Interviewer: What surface does this minibinder cover on its target, an HxlR family transcriptional regulator from Halobacteria?

The target is: MGMTDSIHNAEKTEASTLVDSAEDKYLGVGEKRELFNLLGRAHTMEIIHVFVHDPGPWRFNELREVLDVSQNTLSARLSELLEANLLTRQSYDEIPPRVEYRATEKLTDLRPMFQHLSEWAEQYNH

The starting binder is: MSYFEKFLLVWLKPIGKQEKEFWAILEEVVEKAGSEEEARRKRRELIRERLRPFREAMKELEE

Co-folded model of the target and the binder:
């Protein structure tokens, strides 16, 4: 059991690693998986939906008022959206500093998806 | 229920076909405003109030 299982497991792990690597390199599956993981996190789609229809500039507290999301959650989601190039952040030297968030073209190009998805969801009563 | 299912059924589904009508109202606000800042402020008030029942419904399902 031990040696044969270890060899078999090593071969499965190695083969699985090679397949995953080829899929990422050849098809970009890893990047798409990361994007869909982000879209599935709490409040991400709500934030994107707001930005699709009002690209900014938005201040942090303005977003909190519209979305009614905790400060910690909104901060985490905005950081993730910045890393995904769905938003940009601009800080202005004022007292106190003014920070603004704006949708990128990558985000606003999602508008047709939301329009279609809202109509699709209304049509199908799940 | 997954977050995505909640978003679809609670947030997007009730908006449905009315999304285009609501955004047309927002564009009208821009046309009638005396300044870009006034238009921005009023548009956000309308968005906040339009989304309130969906926000409240989403919070109920988080429990």
């Amino acid at each position: 059991m031990g040696m044969t299982d270890s060899i078999h497991n090593a071969e499965k792990t190695e083969a699985s690693t090679l397949v995953d690597s080829a899929e990422d390199k050849y098809l970009g599956v890893g990047e798409k998986r990361e994007l869909f993981n982000l879209l599935g996190r709490a409040h991400t789609m709500e934030i994107i939906h707001v930005f699709v229809h009002d690209p900014g500039p938005w201040r942090f507290n303005e977003l909190r008022e519209v979305l009614d999301v905790s400060q910690n959650t909104l901060s985490a989601r905005l950081s993730e959206l910045l890393e995904a190039n769905l938003l940009t952040r601009q800080s202005y030297d004022e007292i106190p500093p003014r920070v603004e968030y704006r949708a990128t073209e990558k985000l606003t190009d999602l508008r047709p998806m939301f329009q279609h998805l809202s109509e699709w969801a209304e049509q199908y009563n799940h | 229920m997954s977050y995505f299912e909640k978003f679809l059924l609670v947030w997007l589904k009730p908006i449905g076909k009315q999304e285009k009508e609501f955004w047309a109202i927002l564009e009208e606000v821009v046309e009638k405003a005396g300044s870009e800042e006034e238009a921005r402020r009023k548009r956000r008030e309308l968005i906040r109030e339009r989304l309130r029942p969906f926000r409240e419904a989403m919070k109920e399902l988080e429990e």

Designer: A mostly helical one. Binder helix 1 lies against target residues G40 to H49 and F114 to N125. Helix 2 meets the target's H49, H53 and E122, and helix 3 brings positive charges to its D54, E62 and D68. None of these binders has been made or tested, so structures and binding effects alike are predictions.

Interviewer: After E19A/K20G, does the binder hold the target more or less avidly?

Designer: Less avidly, the predictions suggest. In helix 2, E19 starts out hydrogen bonded to target H49 and H53, while K20 only grazes target E119. The mutant has no reliable modelled placement, and neither substitution can be blamed alone. The starting design stays.

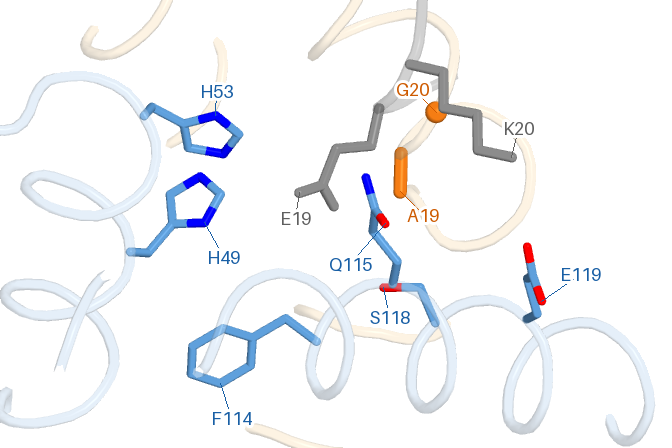
E19A/K20G, with old side chains gray, new ones orange and target residues, including H49, H53 and E119, blue. Dashes in these pictures mark polar contacts in a single prediction; only those that persist from model to model count as bonds in the text.

Interviewer: Describe how the L9S mutant binds compared with the starting design.

Designer: About as tightly, by prediction, so it isn't kept. Neither leucine nor serine at this helix 1 position makes a lasting target contact, and the shifts elsewhere appear to balance out.

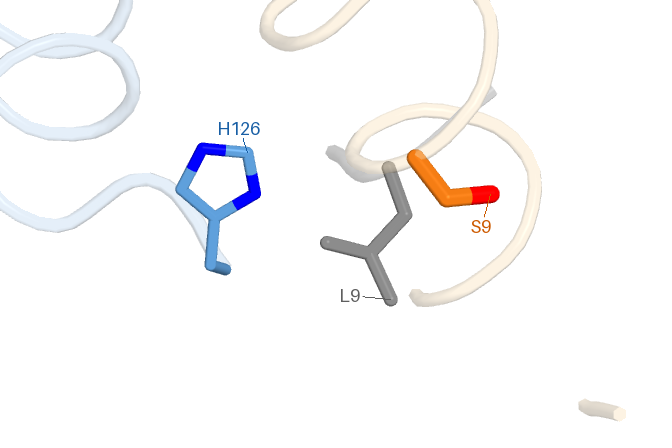
L9S, shown with target H126.

Interviewer: Tell me whether E19L leaves binding better or worse.

Designer: Worse, as computed, and it is dropped. Again the binder can't be placed with confidence. Leucine is close to glutamate in size but can't hydrogen bond to target H49 and H53, which suggests those bonds help seat the binder.

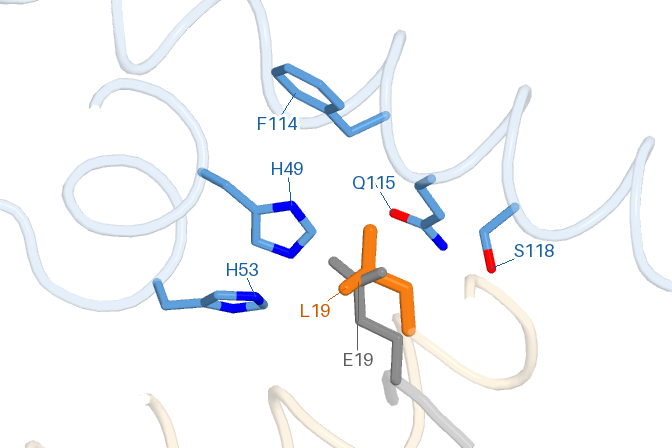
E19L, with target H49, H53, F114, Q115 and S118.

Interviewer: How do you rate F4L/W11F?

Designer: Most likely beneficial to predicted binding, and it becomes the best design so far. In helix 1, F4 only brushes target M45 and L117, whereas L4 rests against target L39 and G40. W11 touches target E46 and hydrogen bonds to H49, while F11 simply leans on that histidine. Binder F22 and L26 also reach target H53. The smaller side chains may fit more snugly, but their effects can't be separated.

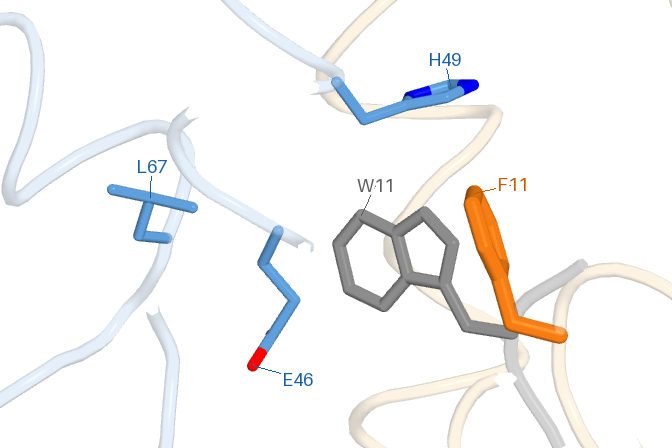
W11F, with target E46, H49 and L67.

Interviewer: With R44W added, is binding more or less avid?

Designer: Less avid, it seems from the modelling, so arginine stays. From helix 3, R44 forms salt bridges with target D54 and E62 and a hydrogen bond to the backbone of P57. Tryptophan lies against target W58, E62, E65 and V66, but packing probably can't replace charge pairing on this acidic patch.

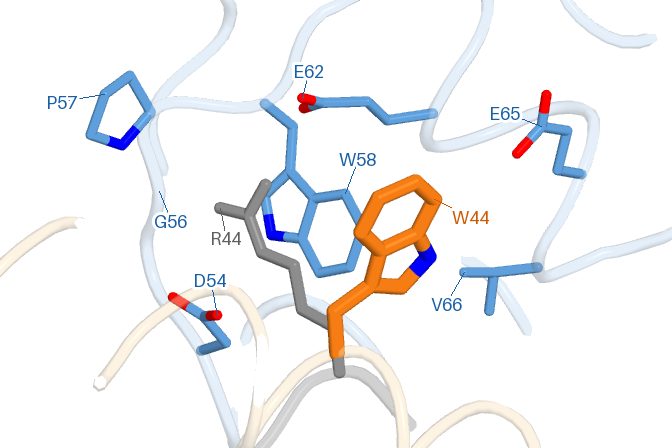
R44W, with target residues including D54, P57, W58 and E62.

Interviewer: How does W23F compare with the best design so far?

Designer: It is predicted to bind more tightly and is carried forward. Both rings, on helix 2, touch target V52, H53, R111 and Q115, so local contacts don't explain the gain. Elsewhere, binder L12 picks up target F114 and binder K13 bonds to the backbone of target Y124, perhaps reflecting better seating.

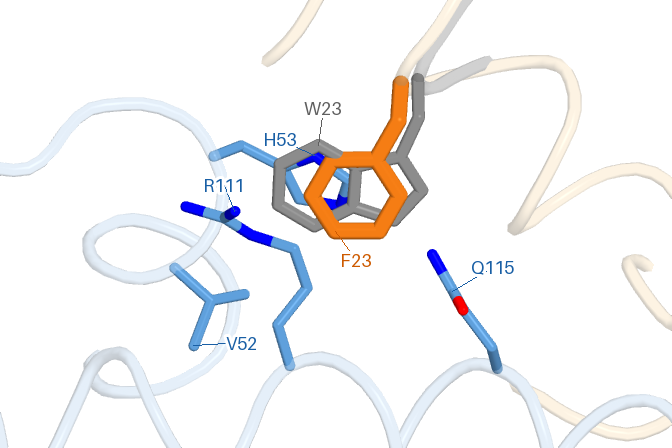
W23F, with target V52, H53, R111 and Q115.

Interviewer: Does K13A leave binding better or worse?

Designer: Far worse, by prediction, so lysine remains. K13, in helix 1, hydrogen bonds to the target backbone at A121 and Y124. Alanine still touches A121 but makes neither bond. The lysine's amino group probably anchors the binder to exposed carbonyls at the end of that target helix.

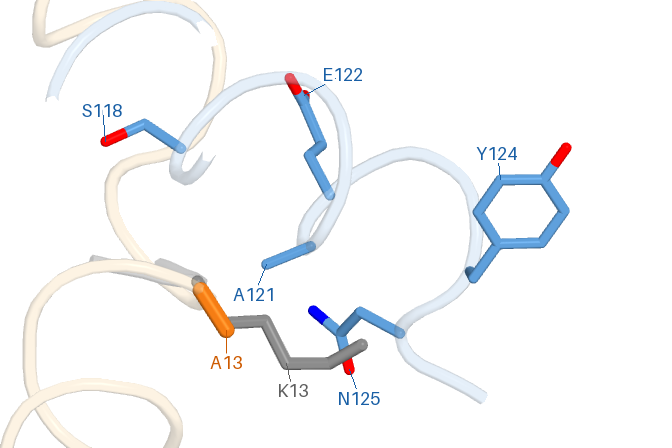
K13A, with target residues including A121, Y124 and N125.

Interviewer: Rate K20N as a change to binding.

Designer: Probably harmful, the predictions say, and it is left out. K20 rests against target Q115. Asparagine keeps that contact and adds hydrogen bonds to target Q115 and E119, so the contacts don't account for the loss. Removing a positive charge near E119 is one possible cause.

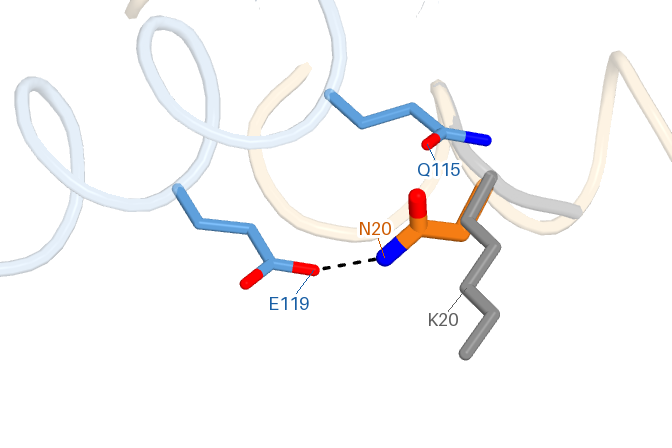
K20N, with target Q115 and E119.

Interviewer: After L51H, does the binder bind more or less avidly?

Designer: More avidly, as modelled, so it joins F4L/W11F and W23F. On helix 3, leucine hardly reaches target V50, V66 and L67. Histidine nestles against target E46, H49 and V50 and hydrogen bonds to H49. A polar ring seems to suit this partly polar spot, even though binder F23 loses touch with target V52 and Q115.

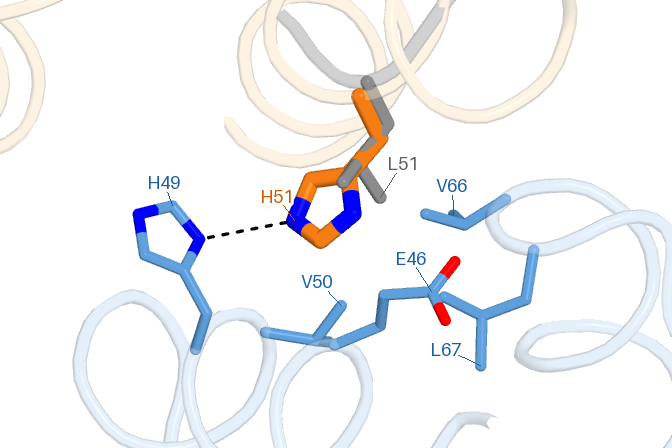
L51H, with target E46, H49, V50, V66 and L67.

Interviewer: Describe how F7Y binds relative to the best design so far.

Designer: More weakly, by computation, so phenylalanine stays. F7, in helix 1, sits against target M45, E46 and F114. Tyrosine gains a hydrogen bond to target H49 but loses F114, and binder Y3 loses its packing against target M45 and E46. The hydroxyl may push the helix out of a close fit.

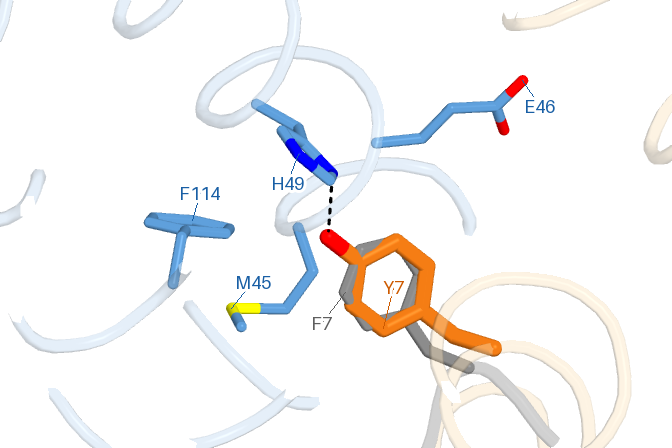
F7Y, with target M45, E46, H49 and F114.

Interviewer: Tell me whether K17P/A57G binds better or worse.

Designer: Worse is the prediction, and neither is kept. K17, in helix 2, touches target E119 and hydrogen bonds through its backbone to target E122. Proline, which lacks a backbone NH, does neither. Position 57 has no stable target contact either way, though glycine could loosen helix 3. Either substitution could be responsible.

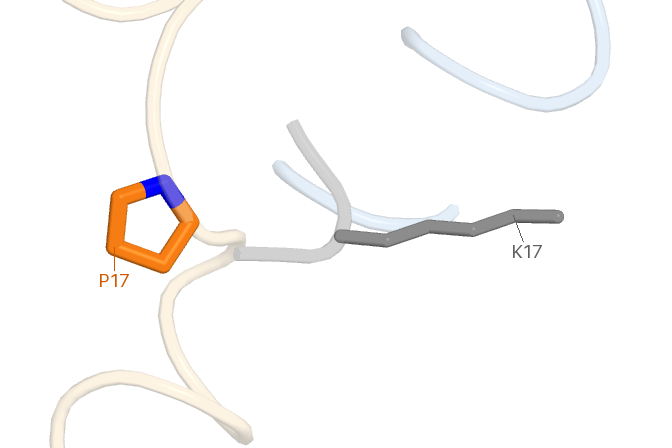
K17P, with the old binder overlaid on the new pose and no target residue near enough to draw.

Interviewer: What is your rating of F7Y/R48K?

Designer: Most likely harmful to predicted binding, so the pair is dropped. Tyrosine again trades target F114 for a bond to H49, while arginine and lysine at binder position 48 both touch target V66. Since F7Y is unfavorable alone, it is the likelier cause.

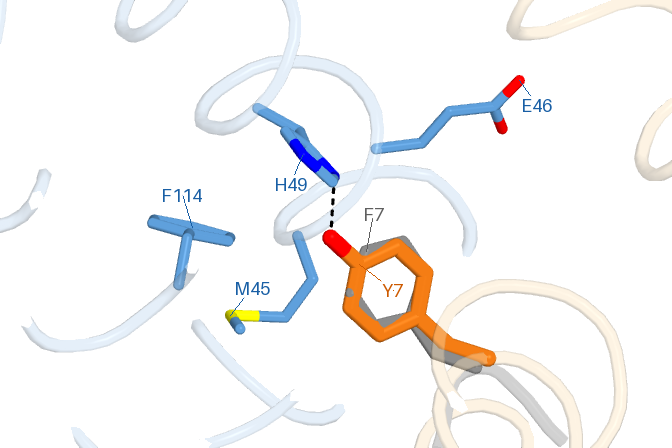
F7Y in the double mutant, with target M45, E46, H49 and F114.

Interviewer: Does E21K make binding more or less avid?

Designer: Apparently neither; computed binding looks unchanged, and glutamate stays. Neither side chain at this helix 2 position engages the target steadily, which may be why reversing the charge matters so little.

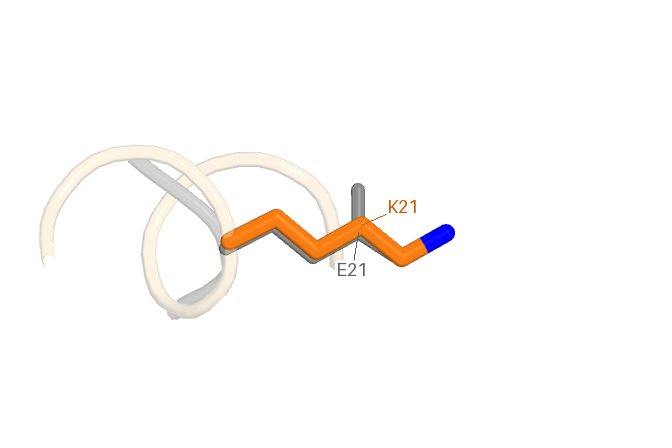
E21K, with no target residue close enough to show.

Interviewer: How does R48L/E62W bind compared with the best design so far?

Designer: Much the same, in the predictions, and it isn't adopted. Leucine keeps arginine's contact with target V66, so the charge at binder position 48 seems dispensable. At the binder's own position 62, late in helix 3, neither glutamate nor tryptophan has a consistent partner in this design.

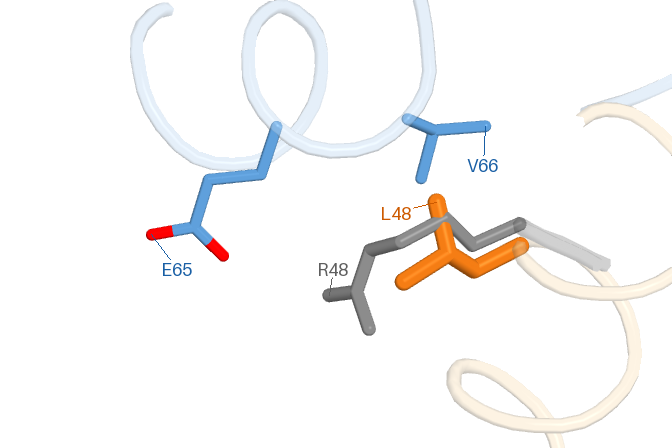
R48L, with target E65 and V66.

Interviewer: With L51H in place, does K20N leave binding better or worse?

Designer: Still worse, as modelled, so K20 stays. Asparagine again adds hydrogen bonds to target Q115 and E119, and this time binder R43 loses its salt bridge to target D54. That loss can't explain both K20N results, whereas the missing positive charge might.

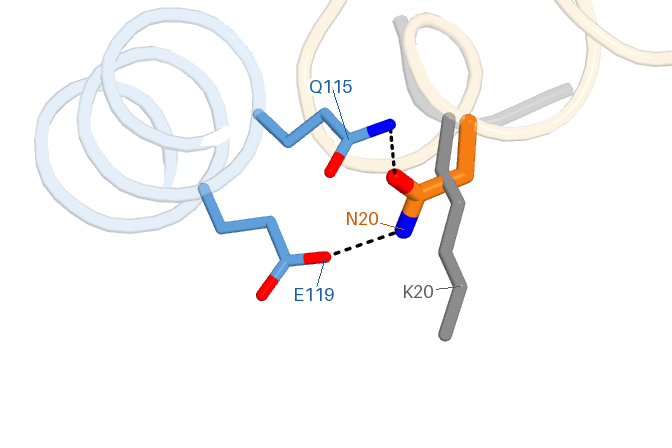
K20N, drawn beside target Q115 and E119.

Interviewer: Rate the substitution E19H.

Designer: Very harmful, going by the predictions, and it is discarded. E19 hydrogen bonds to target H49 and H53 and lies against F114, Q115 and S118. Histidine keeps that packing and the H49 bond, and adds bonds to target S118 and the F114 backbone, but loses H53. As with E19L, the likely problem is losing a carboxylate that bridges both target histidines.

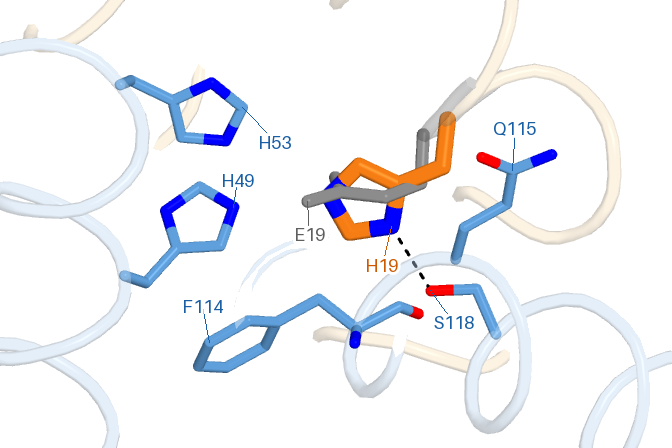
E19H, with target H49, H53, F114, Q115 and S118.

Interviewer: After K13Y, is the target bound more or less avidly?

Designer: Far less avidly, the modelling suggests, so lysine is retained. K13 touches target A121 and bonds to its backbone, whereas tyrosine finds no steady partner. Binder L4, L8 and L12 also lose target G40, A121 and S118 respectively, though binder F11 gains packing. Together with K13A, this points to a need for lysine's reach and amino group.

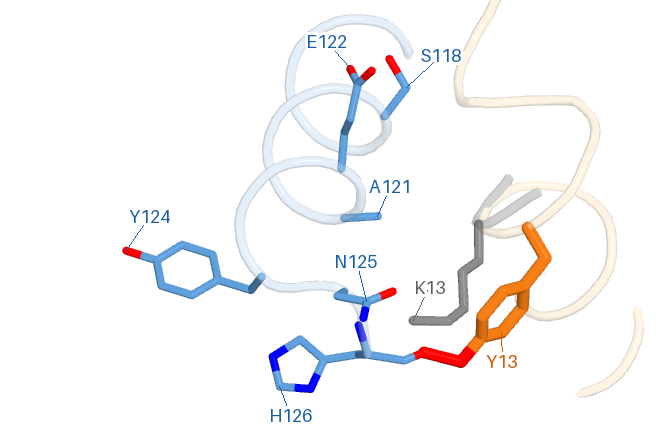
K13Y, with target residues including A121, E122 and Y124.

Interviewer: Which design is best overall?

Designer: The one carrying F4L/W11F/W23F/L51H. It is predicted to bind far better than the start, with a confidently modelled interface.

Its sequence is: MSYLEKFLLVFLKPIGKQEKEFFAILEEVVEKAGSEEEARRKRRELIRERHRPFREAMKELEE

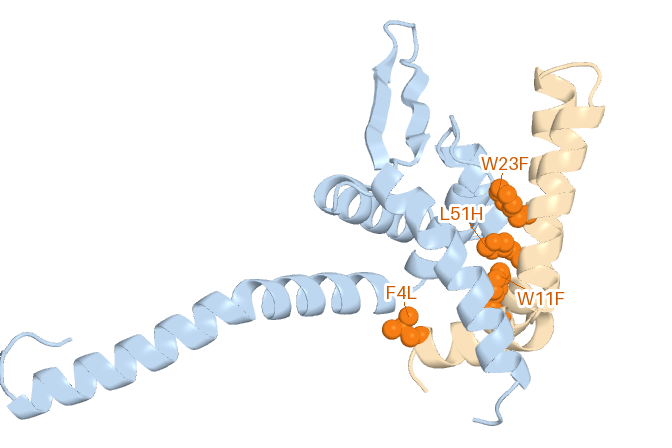
The whole final complex, with the target pale blue, the binder pale orange and the F4L/W11F/W23F/L51H side chains as orange spheres.

Interviewer: So what does this target want from a binder?

Designer: The predictions favor specific polar anchors: lysine at 13 for the target backbone at A121, glutamate at 19 for target H49 and H53, and arginine at 44 for target D54 and E62. They also prefer histidine to leucine at 51, beside target H49, and lysine to asparagine at 20.

Around these, they favor close packing: phenylalanine at 7 against target M45 and F114, phenylalanine at 23 against target H53, and the pair of leucine at 4 and phenylalanine at 11. Binder Y3, L12, R40, R43, R55 and K59 also line the interface, though no mutant probes them. Binder positions 9, 21, 48 and 62 look tolerant.

They argue against replacing the anchors with small or bulky side chains, adding a hydroxyl at 7, or combining proline at 17 with glycine at 57. An extra hydrogen bond is no guarantee, since F7Y, K20N and E19H each form new ones and are all predicted to bind more weakly.